An antibody Fv against a cytochrome c domain-containing protein

The starting design is an antibody Fv that sits across two loops and an adjoining helical patch of a cytochrome c domain-containing protein from Pseudomonadota.

Target sequence: MKIFAVSRMAGMLLLGAAGACWAGEPDSQLLEKGKVLFTTEAVPACAICHALKDAGAVGEIGPDLDELKPDAERIKKVLHEGMGAMPSFADTLDEEAMDAIAAYVVHATGGGQ

Starting design: VH: QVQLQESGPGLVKPSETLSLTCTVSGFSPSSYFVHWVRQAPGKGLEWLGVIISDDNTYYNTPFTSRLTISVDTSKNQFSLKLSSVTAADTAVYYCARSRHNKFDHWGQGTLVTVSS VL: EIVLTQSPDFQSVTPKEKVTITCRASQSVNGYLHWYQQKPDQSPKLLIKHANQLASGIPSRFSGSGSGTDFTLTINSLEAEDAATYYCQQLGYFPYTFGQGTKLEIK

The two are predicted to dock like this:
């Protein structure tokens, strides 16, 4: 009886140590930066025109991002170039900010898979 | 109940200005874009333009010198003016609301005939 | 300007047949392509959004597919009320454009 409990506990500790590969602090900081840019810091703020449930955004002018589920490449292209009524952000956002917005939107919508 | 209704003269003389109003209800004009589209009898749909803000409008290329689109949010009205009309401007004129970048509601359309 | 070319211009079809309509864009529209149905003396009605998503209230016999420059509208079992003109539209880039239309008639 006592021998079987010890072997299962040792196996769990070794797997627990491997869990360090899931350190998400850099990703978590990037996602928070993206959310702040999406809701308030971008000019104009993305939330004014777009719907995105995770951000509490209810904009109805531009695409509903939960419906569209864009991948990061598609988001960054539009941020650089603009599209129709959506302005280009190339003059006001740097690459790190665009990466943050794209990562946040992908994470929030499940886009790109 | 989202509604759009076009109104204006059904007959316009050549060289004059075609002037239409789109009255909207069931939504705030400040929260959505309204586009103008026309369809000549027996022909396809032609996008004319959109107003984004008082100083920001986009017109289809053939109309850039003749077309003015405006909005009066206090009256829930969008307006279209097309100057120097010819018989080629005879069409049914629609206003259409875009929501999430799709035309989800259209007016009934109004026929404008350009004739002497 | 992005030109949308539909094929065919006209098709006379028997009920219950499968109908395929194509829309080819002169440049990529990045999936910002919609399909509209217009019956005689009526305003257009949104049918397919974002190339492949059914609009609210549209029967499941309608479907859309395609990406980039080549798009297809399919009616999998034509019904009499489907006699109409069908338009593709791109809303990716100004000026927004429509295809020339495809008219379906019942035999």
């Amino acid at each position: 009886m006592k021998i079987f409990a010890v072997s299962r506990m040792a196996g769990m500790l070794l797997l627990g140590a491997a869990g360090a590969c899931w350190a998400g602090e850099p990703d978590s900081q990037l996602l928070e930066k993206g959310k702040v840019l999406f809701t308030t810091e971008a000019v104009p703020a993305c939330a004014i025109c777009h719907a995105l449930k995770d951000a509490g955004a209810v904009g109805e002018i531009g695409p509903d991002l939960d419906e569209l589920k864009p991948d990061a490449e598609r988001i960054k292209k539009v941020l650089h170039e603009g599209m129709g009524a959506m302005p280009s952000f190339a003059d006001t956002l740097d690459e790190e900010a665009m990466d943050a917005i794209a990562a946040y939107v992908v994470h929030a919508t499940g886009g790109g898979q | 109940q989202v509604q759009l209704q076009e109104s204006g003269p059904g007959l316009v003389k050549p060289s004059e200005t075609l002037s239409l109003t789109c009255t909207v209800s069931g939504f705030s004009p400040s929260s959505y874009f309204v586009h103008w589209v026309r369809q000549a009898p027996g022909k396809g749909l032609e996008w004319l333009g959109v107003i984004i803000s008082d100083d920001n409008t986009y017109y289809n290329t053939p109309f850039t010198s003749r077309l003015t689109i405006s909005v009066d949010t206090s009256k829930n009205q969008f307006s279209l003016k097309l100057s120097s009309v010819t018989a080629a401007d005879t069409a049914v004129y629609y206003c259409a609301r875009s929501r999430h970048n799709k035309f989800d509601h259209w007016g009934q359309g109004t026929l404008v005939t350009v004739s002497s | 300007e992005i030109v949308l070319t539909q094929s065919p211009d006209f098709q006379s079809v028997t009920p219950k047949e499968k109908v395929t309509i194509t829309c080819r864009a002169s440049q990529s529209v990045n999936g910002y392509l919609h399909w509209y149905q217009q019956k005689p003396d009526q305003s257009p009605k949104l049918l397919i959004k974002h190339a492949n998503q059914l609009a609210s209230g549209i029967p499941s016999r309608f479907s859309g597919s395609g990406s980039g420059t080549d798009f297809t509208l399919t009616i999998n079992s034509l019904e009499a009320e489907d006699a109409a003109t069908y338009y593709c539209q791109q809303l990716g880039y100004f000026p927004y454009t429509f295809g020339q239309g495809t008219k379906l008639e019942i035999k």

Numbering runs sequentially along each chain. The heavy chain, chiefly through CDR-H3, holds the target loop from E60 to D64. The light chain covers target E67, L68 and R74 in the helical patch and the loop from M83 to A85. However plausible they seem, all structures and binding effects described here are computed, not measured.

The first design combines heavy-chain N101Y with light-chain Y96S. The asparagine, in CDR-H3, rests on target P63 and forms a backbone hydrogen bond with I61; the tyrosine, in CDR-L3, lies against target G84. The pair is predicted to weaken binding greatly. No reliable pose emerges, and neither edit can be singled out.

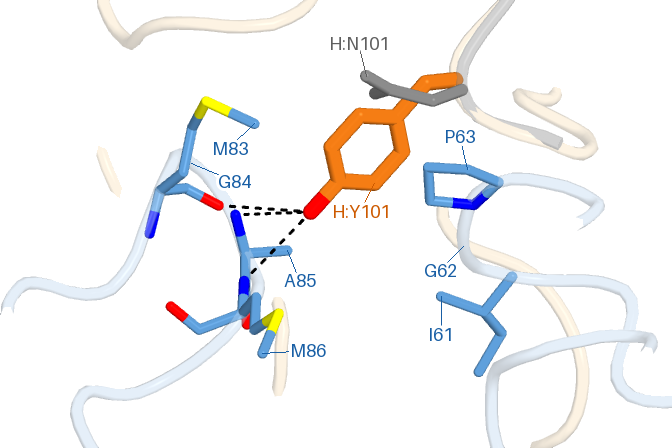
Heavy-chain N101Y near target I61, P63 and M83 to M86, with the old side chain gray, the new one orange and target residues blue. Throughout, dashed lines are the polar contacts of just the one model drawn; the text goes by what most predictions agree on, which may be fewer bonds.

Heavy-chain R99G removes a CDR-H3 arginine that forms a salt bridge with target E60, while light-chain Y96L replaces the ring on target G84. A large loss is predicted, with the binding geometry uncertain. Losing the charge pair, the ring or both could be responsible.

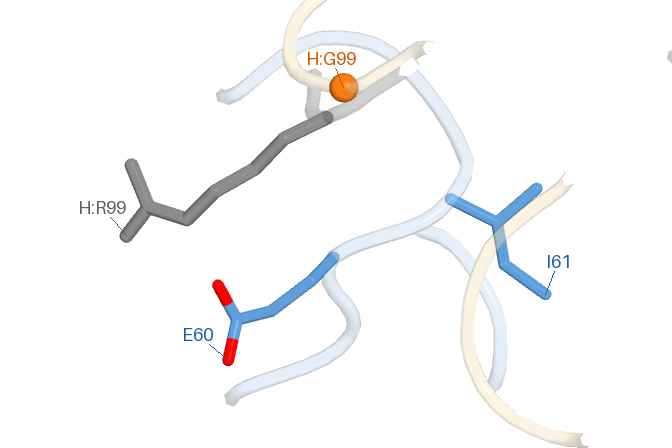
Heavy-chain R99G, laid onto the earlier design's pose, beside target E60 and I61.

Heavy-chain F33M changes a CDR-H1 ring touching target I61 and A85, and light-chain K49Y changes a framework lysine paired with target E67. Together they are expected to hurt. The Fv cannot be placed with confidence, so the cost may lie in either nonpolar packing or charge pairing.

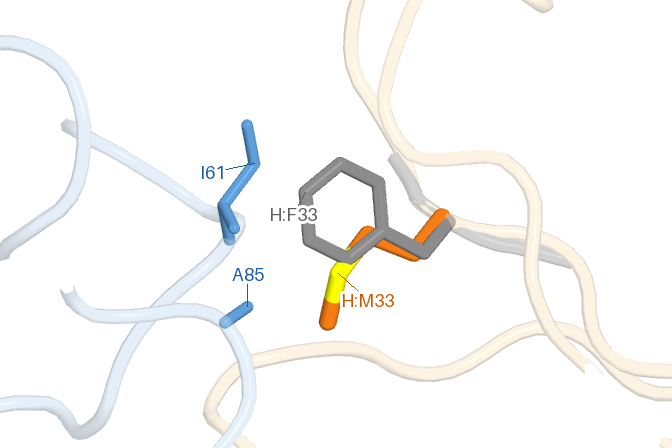
Heavy-chain F33M with target I61 and A85.

Heavy-chain R99K and light-chain Y96T revisit the salt bridge to target E60 and the ring on target G84. The design is expected to reduce affinity sharply and has no dependable pose. Keeping a positive charge is apparently not enough in this combination.

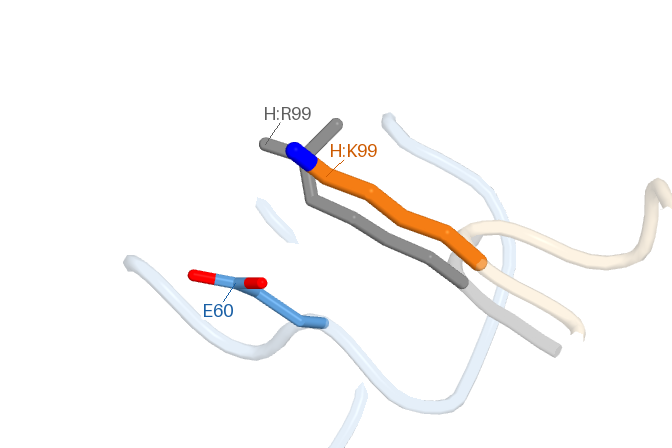
Heavy-chain R99K facing target E60.

Light-chain Y96K alone replaces the tyrosine lying on target G84. It is predicted to be strongly deleterious. The new contacts are unresolved, but a flat ring plausibly suits the exposed backbone of a glycine better than a flexible, charged chain does. Loss of that ring could also contribute to the earlier results with serine, leucine and threonine.

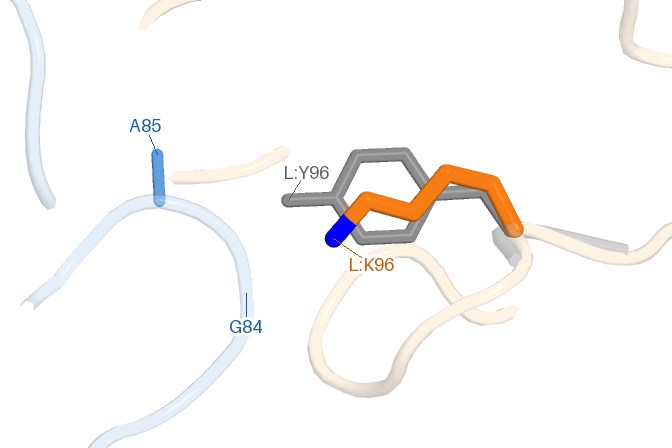
Light-chain Y96K, laid onto the earlier design's pose, near target G84 and A85.

Heavy-chain S31E alters a CDR-H1 serine that grazes target I61, and light-chain G92A alters a CDR-L3 glycine whose backbone hydrogen bonds to that of target G84. The predicted loss is large, and no clear pose results. Added negative charge near an acidic loop and crowding at a close backbone contact are both possible causes.

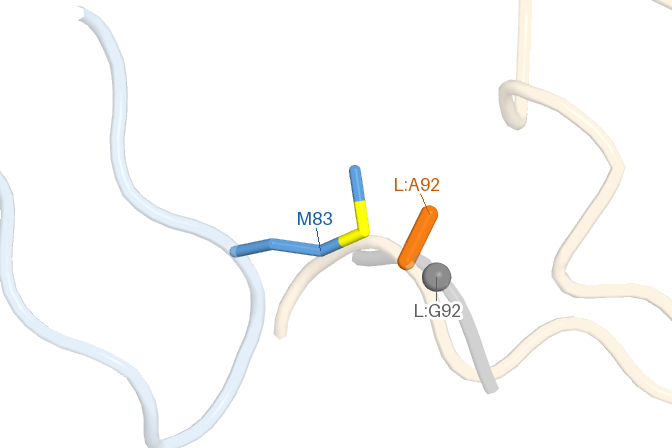
Light-chain G92A beside target M83.

Heavy-chain Y32F and H100K change residues that both touch and hydrogen bond to target E60, the histidine bonding through its backbone. That CDR-H3 histidine also contacts target P63 and D64 and bonds to the backbone of G62. The combination is expected to hurt badly, leaving the pose in doubt. Either edit could disturb the polar contacts along this loop.

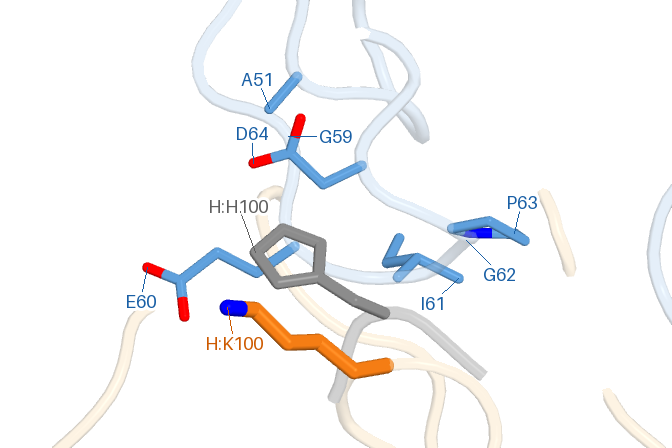
Heavy-chain H100K along target G59 to D64.

Heavy-chain Y32H, made by itself, replaces the CDR-H1 tyrosine that touches and hydrogen bonds to target E60. It is predicted to strengthen binding, and this becomes the best design so far, on which the next edits are made. Histidine keeps both interactions, perhaps fitting better as a smaller polar ring. Elsewhere, heavy-chain N101 loses its backbone bond to target I61 and light-chain Y32 loses contact with target R74, so the contacts alone do not explain the gain.

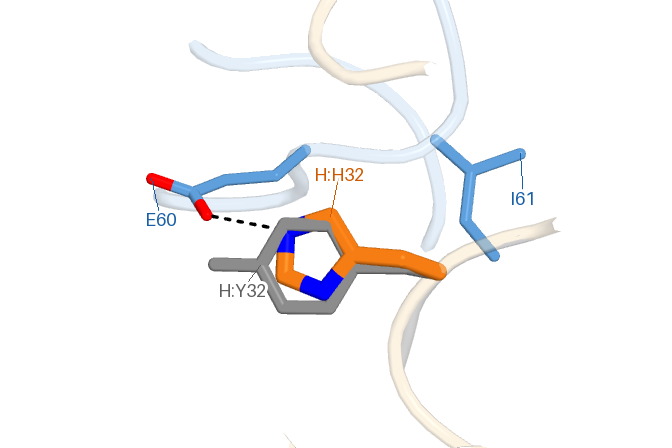
Heavy-chain Y32H with target E60 and I61.

Heavy-chain R99K now appears alone, at the arginine paired with target E60. The result is a predicted loss against the best design so far. Lysine retains both the packing and the salt bridge; arginine's broader guanidinium group may simply engage the carboxylate better.

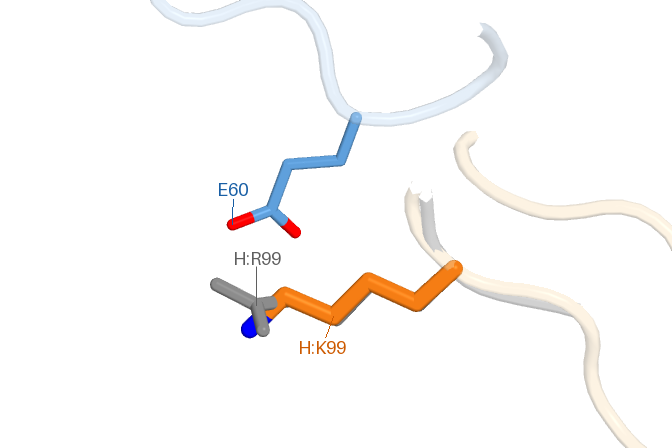
Heavy-chain R99K beside target E60.

Light-chain H50W enlarges a CDR-L2 histidine that lies against target E67 and L68 and hydrogen bonds to the former. It is expected to reduce affinity. Tryptophan preserves these contacts and also reaches target P63, so no missing contact accounts for the result. Its bulk may be awkward here.

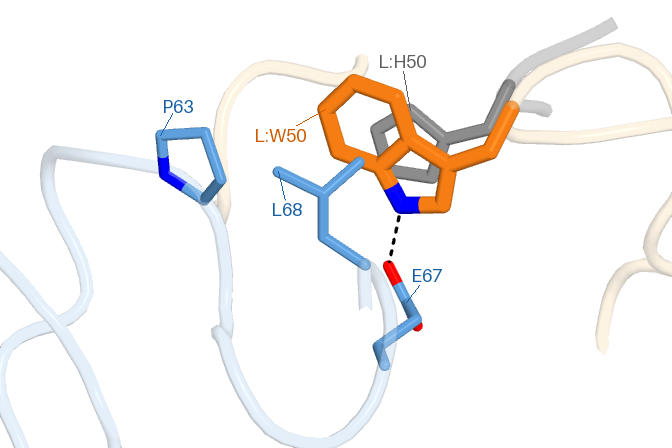
Light-chain H50W among target P63, E67 and L68.

Heavy-chain H100R replaces the histidine fitted against target E60, G62, P63 and D64. Binding is predicted to weaken greatly, and no trustworthy pose remains. Although the loop is acidic, the shape and hydrogen bonding of a compact ring seem to matter more than positive charge, a reading also consistent with the earlier lysine.

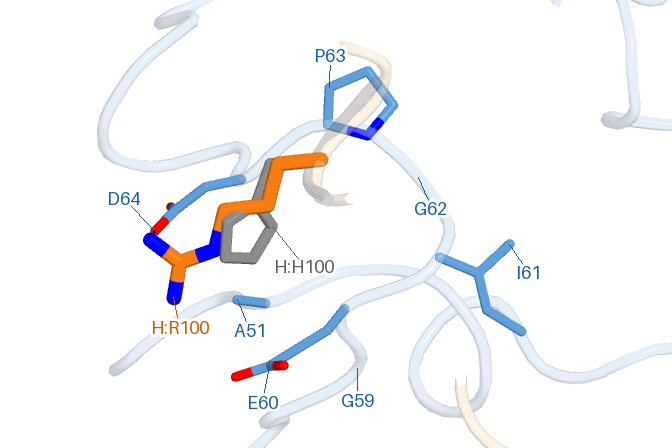
Heavy-chain H100R along target G59 to D64.

Heavy-chain R99K returns with light-chain G92A, changing the partners of target E60 and G84. This design is predicted to be strongly deleterious, even though the salt bridge and backbone bond both survive. Because the lysine alone costs less, the alanine probably adds to the damage, perhaps by straining a backbone shape that favors glycine.

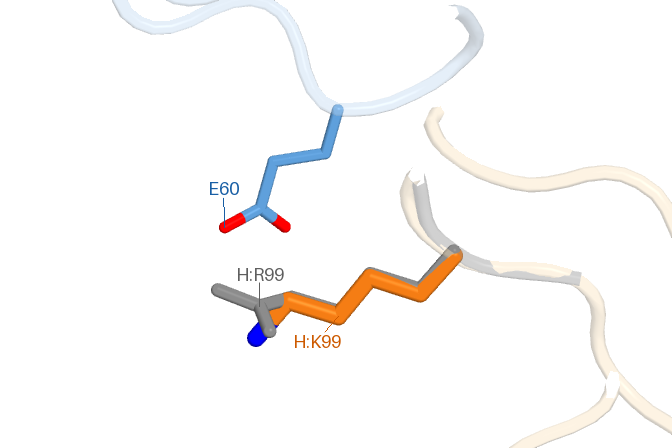
Heavy-chain R99K and target E60.

Light-chain H50L and F94I exchange rings for branched aliphatic chains, the first at target E67 and L68, the second at target G84 and A85. A large loss is predicted, with no settled pose. Either site may prefer a ring of the original size, but the two effects cannot be separated.

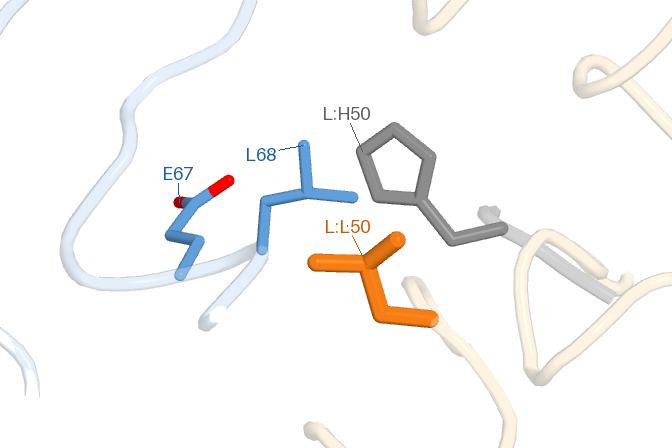
Light-chain H50L beside target E67 and L68.

Light-chain G92N adds a side chain to the glycine that bonds to the backbone of target G84. On its own it is expected to hurt severely, and its contacts cannot be assigned. Taken with the alanine designs, this suggests that the position needs glycine's small size or conformational freedom.

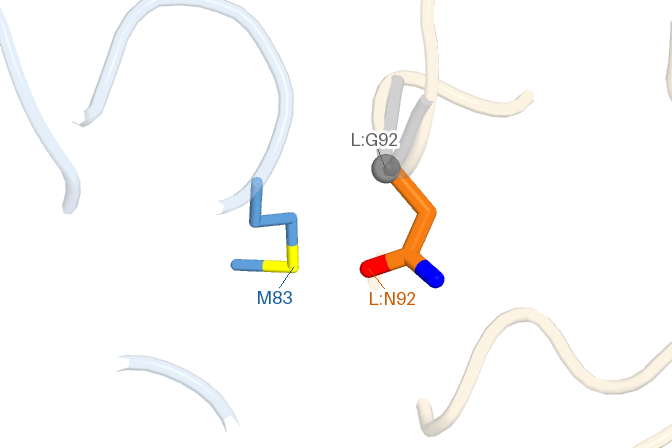
Light-chain G92N near target M83.

Heavy-chain N101W replaces an asparagine that now rests only on target P63. The edit is predicted to be deleterious. Tryptophan keeps that contact and extends to target M83, G84 and M86. The wider reach may come at the price of crowding between the target loops, which could apply to the earlier tyrosine too.

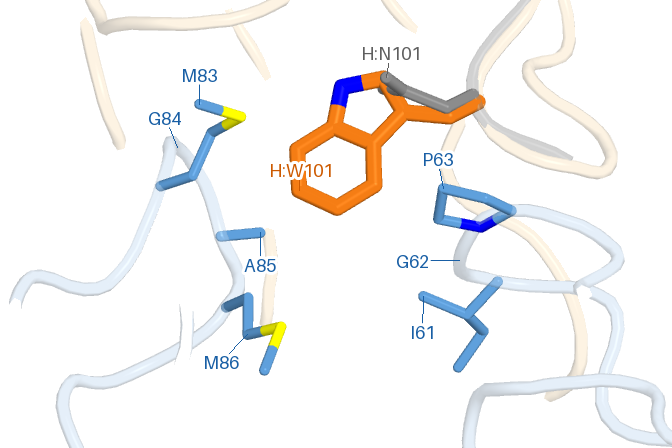
Heavy-chain N101W with target I61 to P63 and M83 to M86.

Heavy-chain H100L changes the histidine on the target's E60 to D64 loop, and light-chain Q53D changes a CDR-L2 glutamine that hydrogen bonds to the backbone of target E67. The pair is expected to reduce affinity greatly and yields no reliable pose. Leucine cannot make side-chain hydrogen bonds, and aspartate may repel the target glutamate; either could matter.

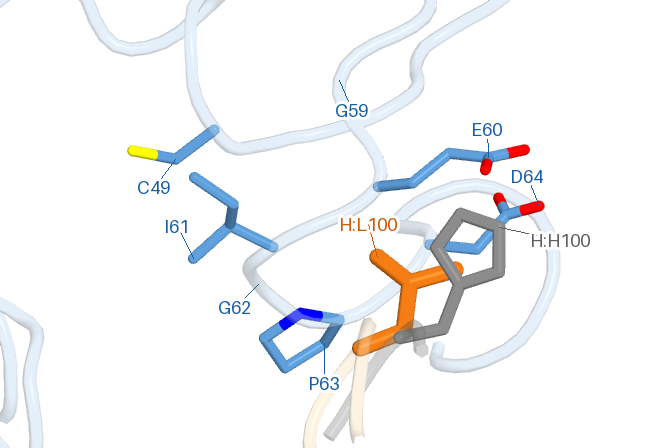
Heavy-chain H100L, laid onto the earlier design's pose, near target C49 and G59 to D64.

Light-chain Y32F removes the hydroxyl from a CDR-L1 ring lying on target P63, L68 and M83, while light-chain Q53L replaces the glutamine bonded to the backbone of target E67. The edits are expected to enhance affinity, and both are carried forward in the best design so far. Phenylalanine keeps the same neighbors, and leucine trades the hydrogen bond for packing against target E67. A less polar ring plausibly suits its nonpolar surroundings, though neither edit can be credited alone.

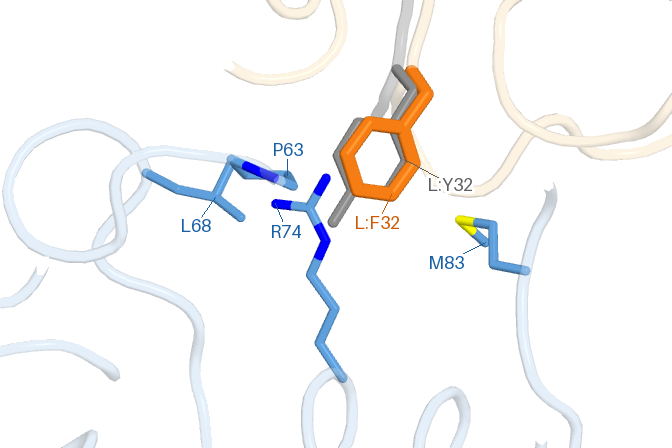
Light-chain Y32F among target P63, L68, R74 and M83.

Heavy-chain N56Q lengthens a CDR-H2 residue with no consistent target contact, and heavy-chain K102Y replaces a CDR-H3 lysine that forms a salt bridge with target E67. The outcome is a predicted gain, and both edits are kept. The glutamine still has no lasting contact, and the tyrosine only brushes the glutamate, so the contacts leave the gain unexplained. The lost bridge may be dispensable because light-chain K49 also pairs with target E67.

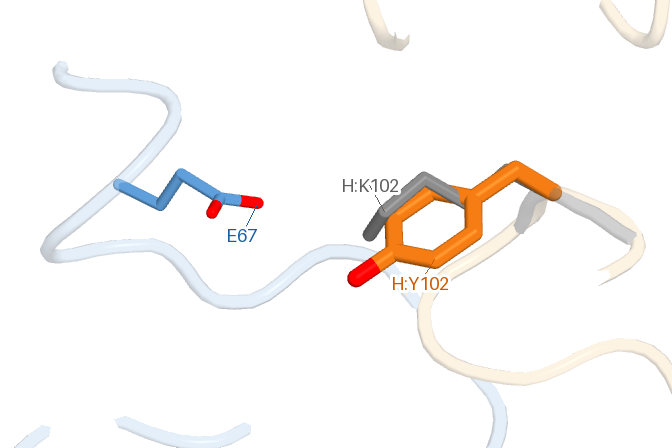
Heavy-chain K102Y beside target E67.

The best design overall carries heavy-chain Y32H, N56Q and K102Y with light-chain Y32F and Q53L. It shows a large predicted gain over the start, and its interface is modelled with confidence.

Final design: VH: QVQLQESGPGLVKPSETLSLTCTVSGFSPSSHFVHWVRQAPGKGLEWLGVIISDDQTYYNTPFTSRLTISVDTSKNQFSLKLSSVTAADTAVYYCARSRHNYFDHWGQGTLVTVSS VL: EIVLTQSPDFQSVTPKEKVTITCRASQSVNGFLHWYQQKPDQSPKLLIKHANLLASGIPSRFSGSGSGTDFTLTINSLEAEDAATYYCQQLGYFPYTFGQGTKLEIK

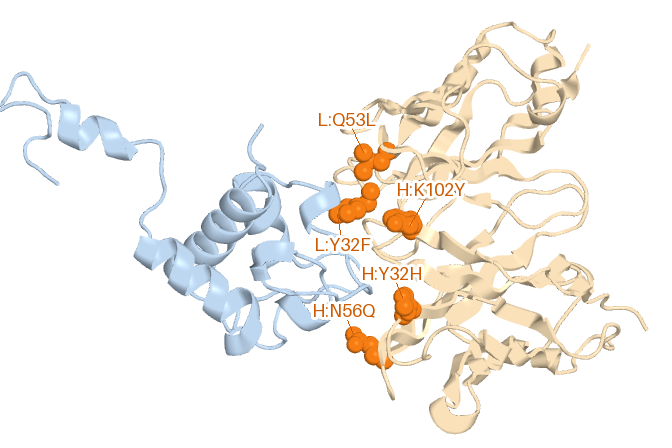
The final complex, with the target pale blue, the binder pale orange and side chains that differ from the start as orange spheres.

On the target's acidic loop, the predictions favor closely fitted polar groups: heavy-chain H32 and R99 at target E60, heavy-chain H100 along the loop, and a modest side chain such as heavy-chain N101 over target P63. They favor aromatic rings on the neighboring surface, with heavy-chain F33 on target I61 and A85, light-chain F32 on target P63, L68 and M83, and light-chain Y93, F94 and Y96 along target M83 to A85. Light-chain G92 supplies a backbone bond to target G84 and fares best as glycine. Around target E67 and L68, the favored arrangement combines the charge of light-chain K49 with packing from light-chain H50 and L53.

The predictions disfavor a long cation in place of heavy-chain H100 or light-chain Y96, lysine in place of heavy-chain R99, and tryptophan at heavy-chain N101 or light-chain H50, even though it touches more of the target.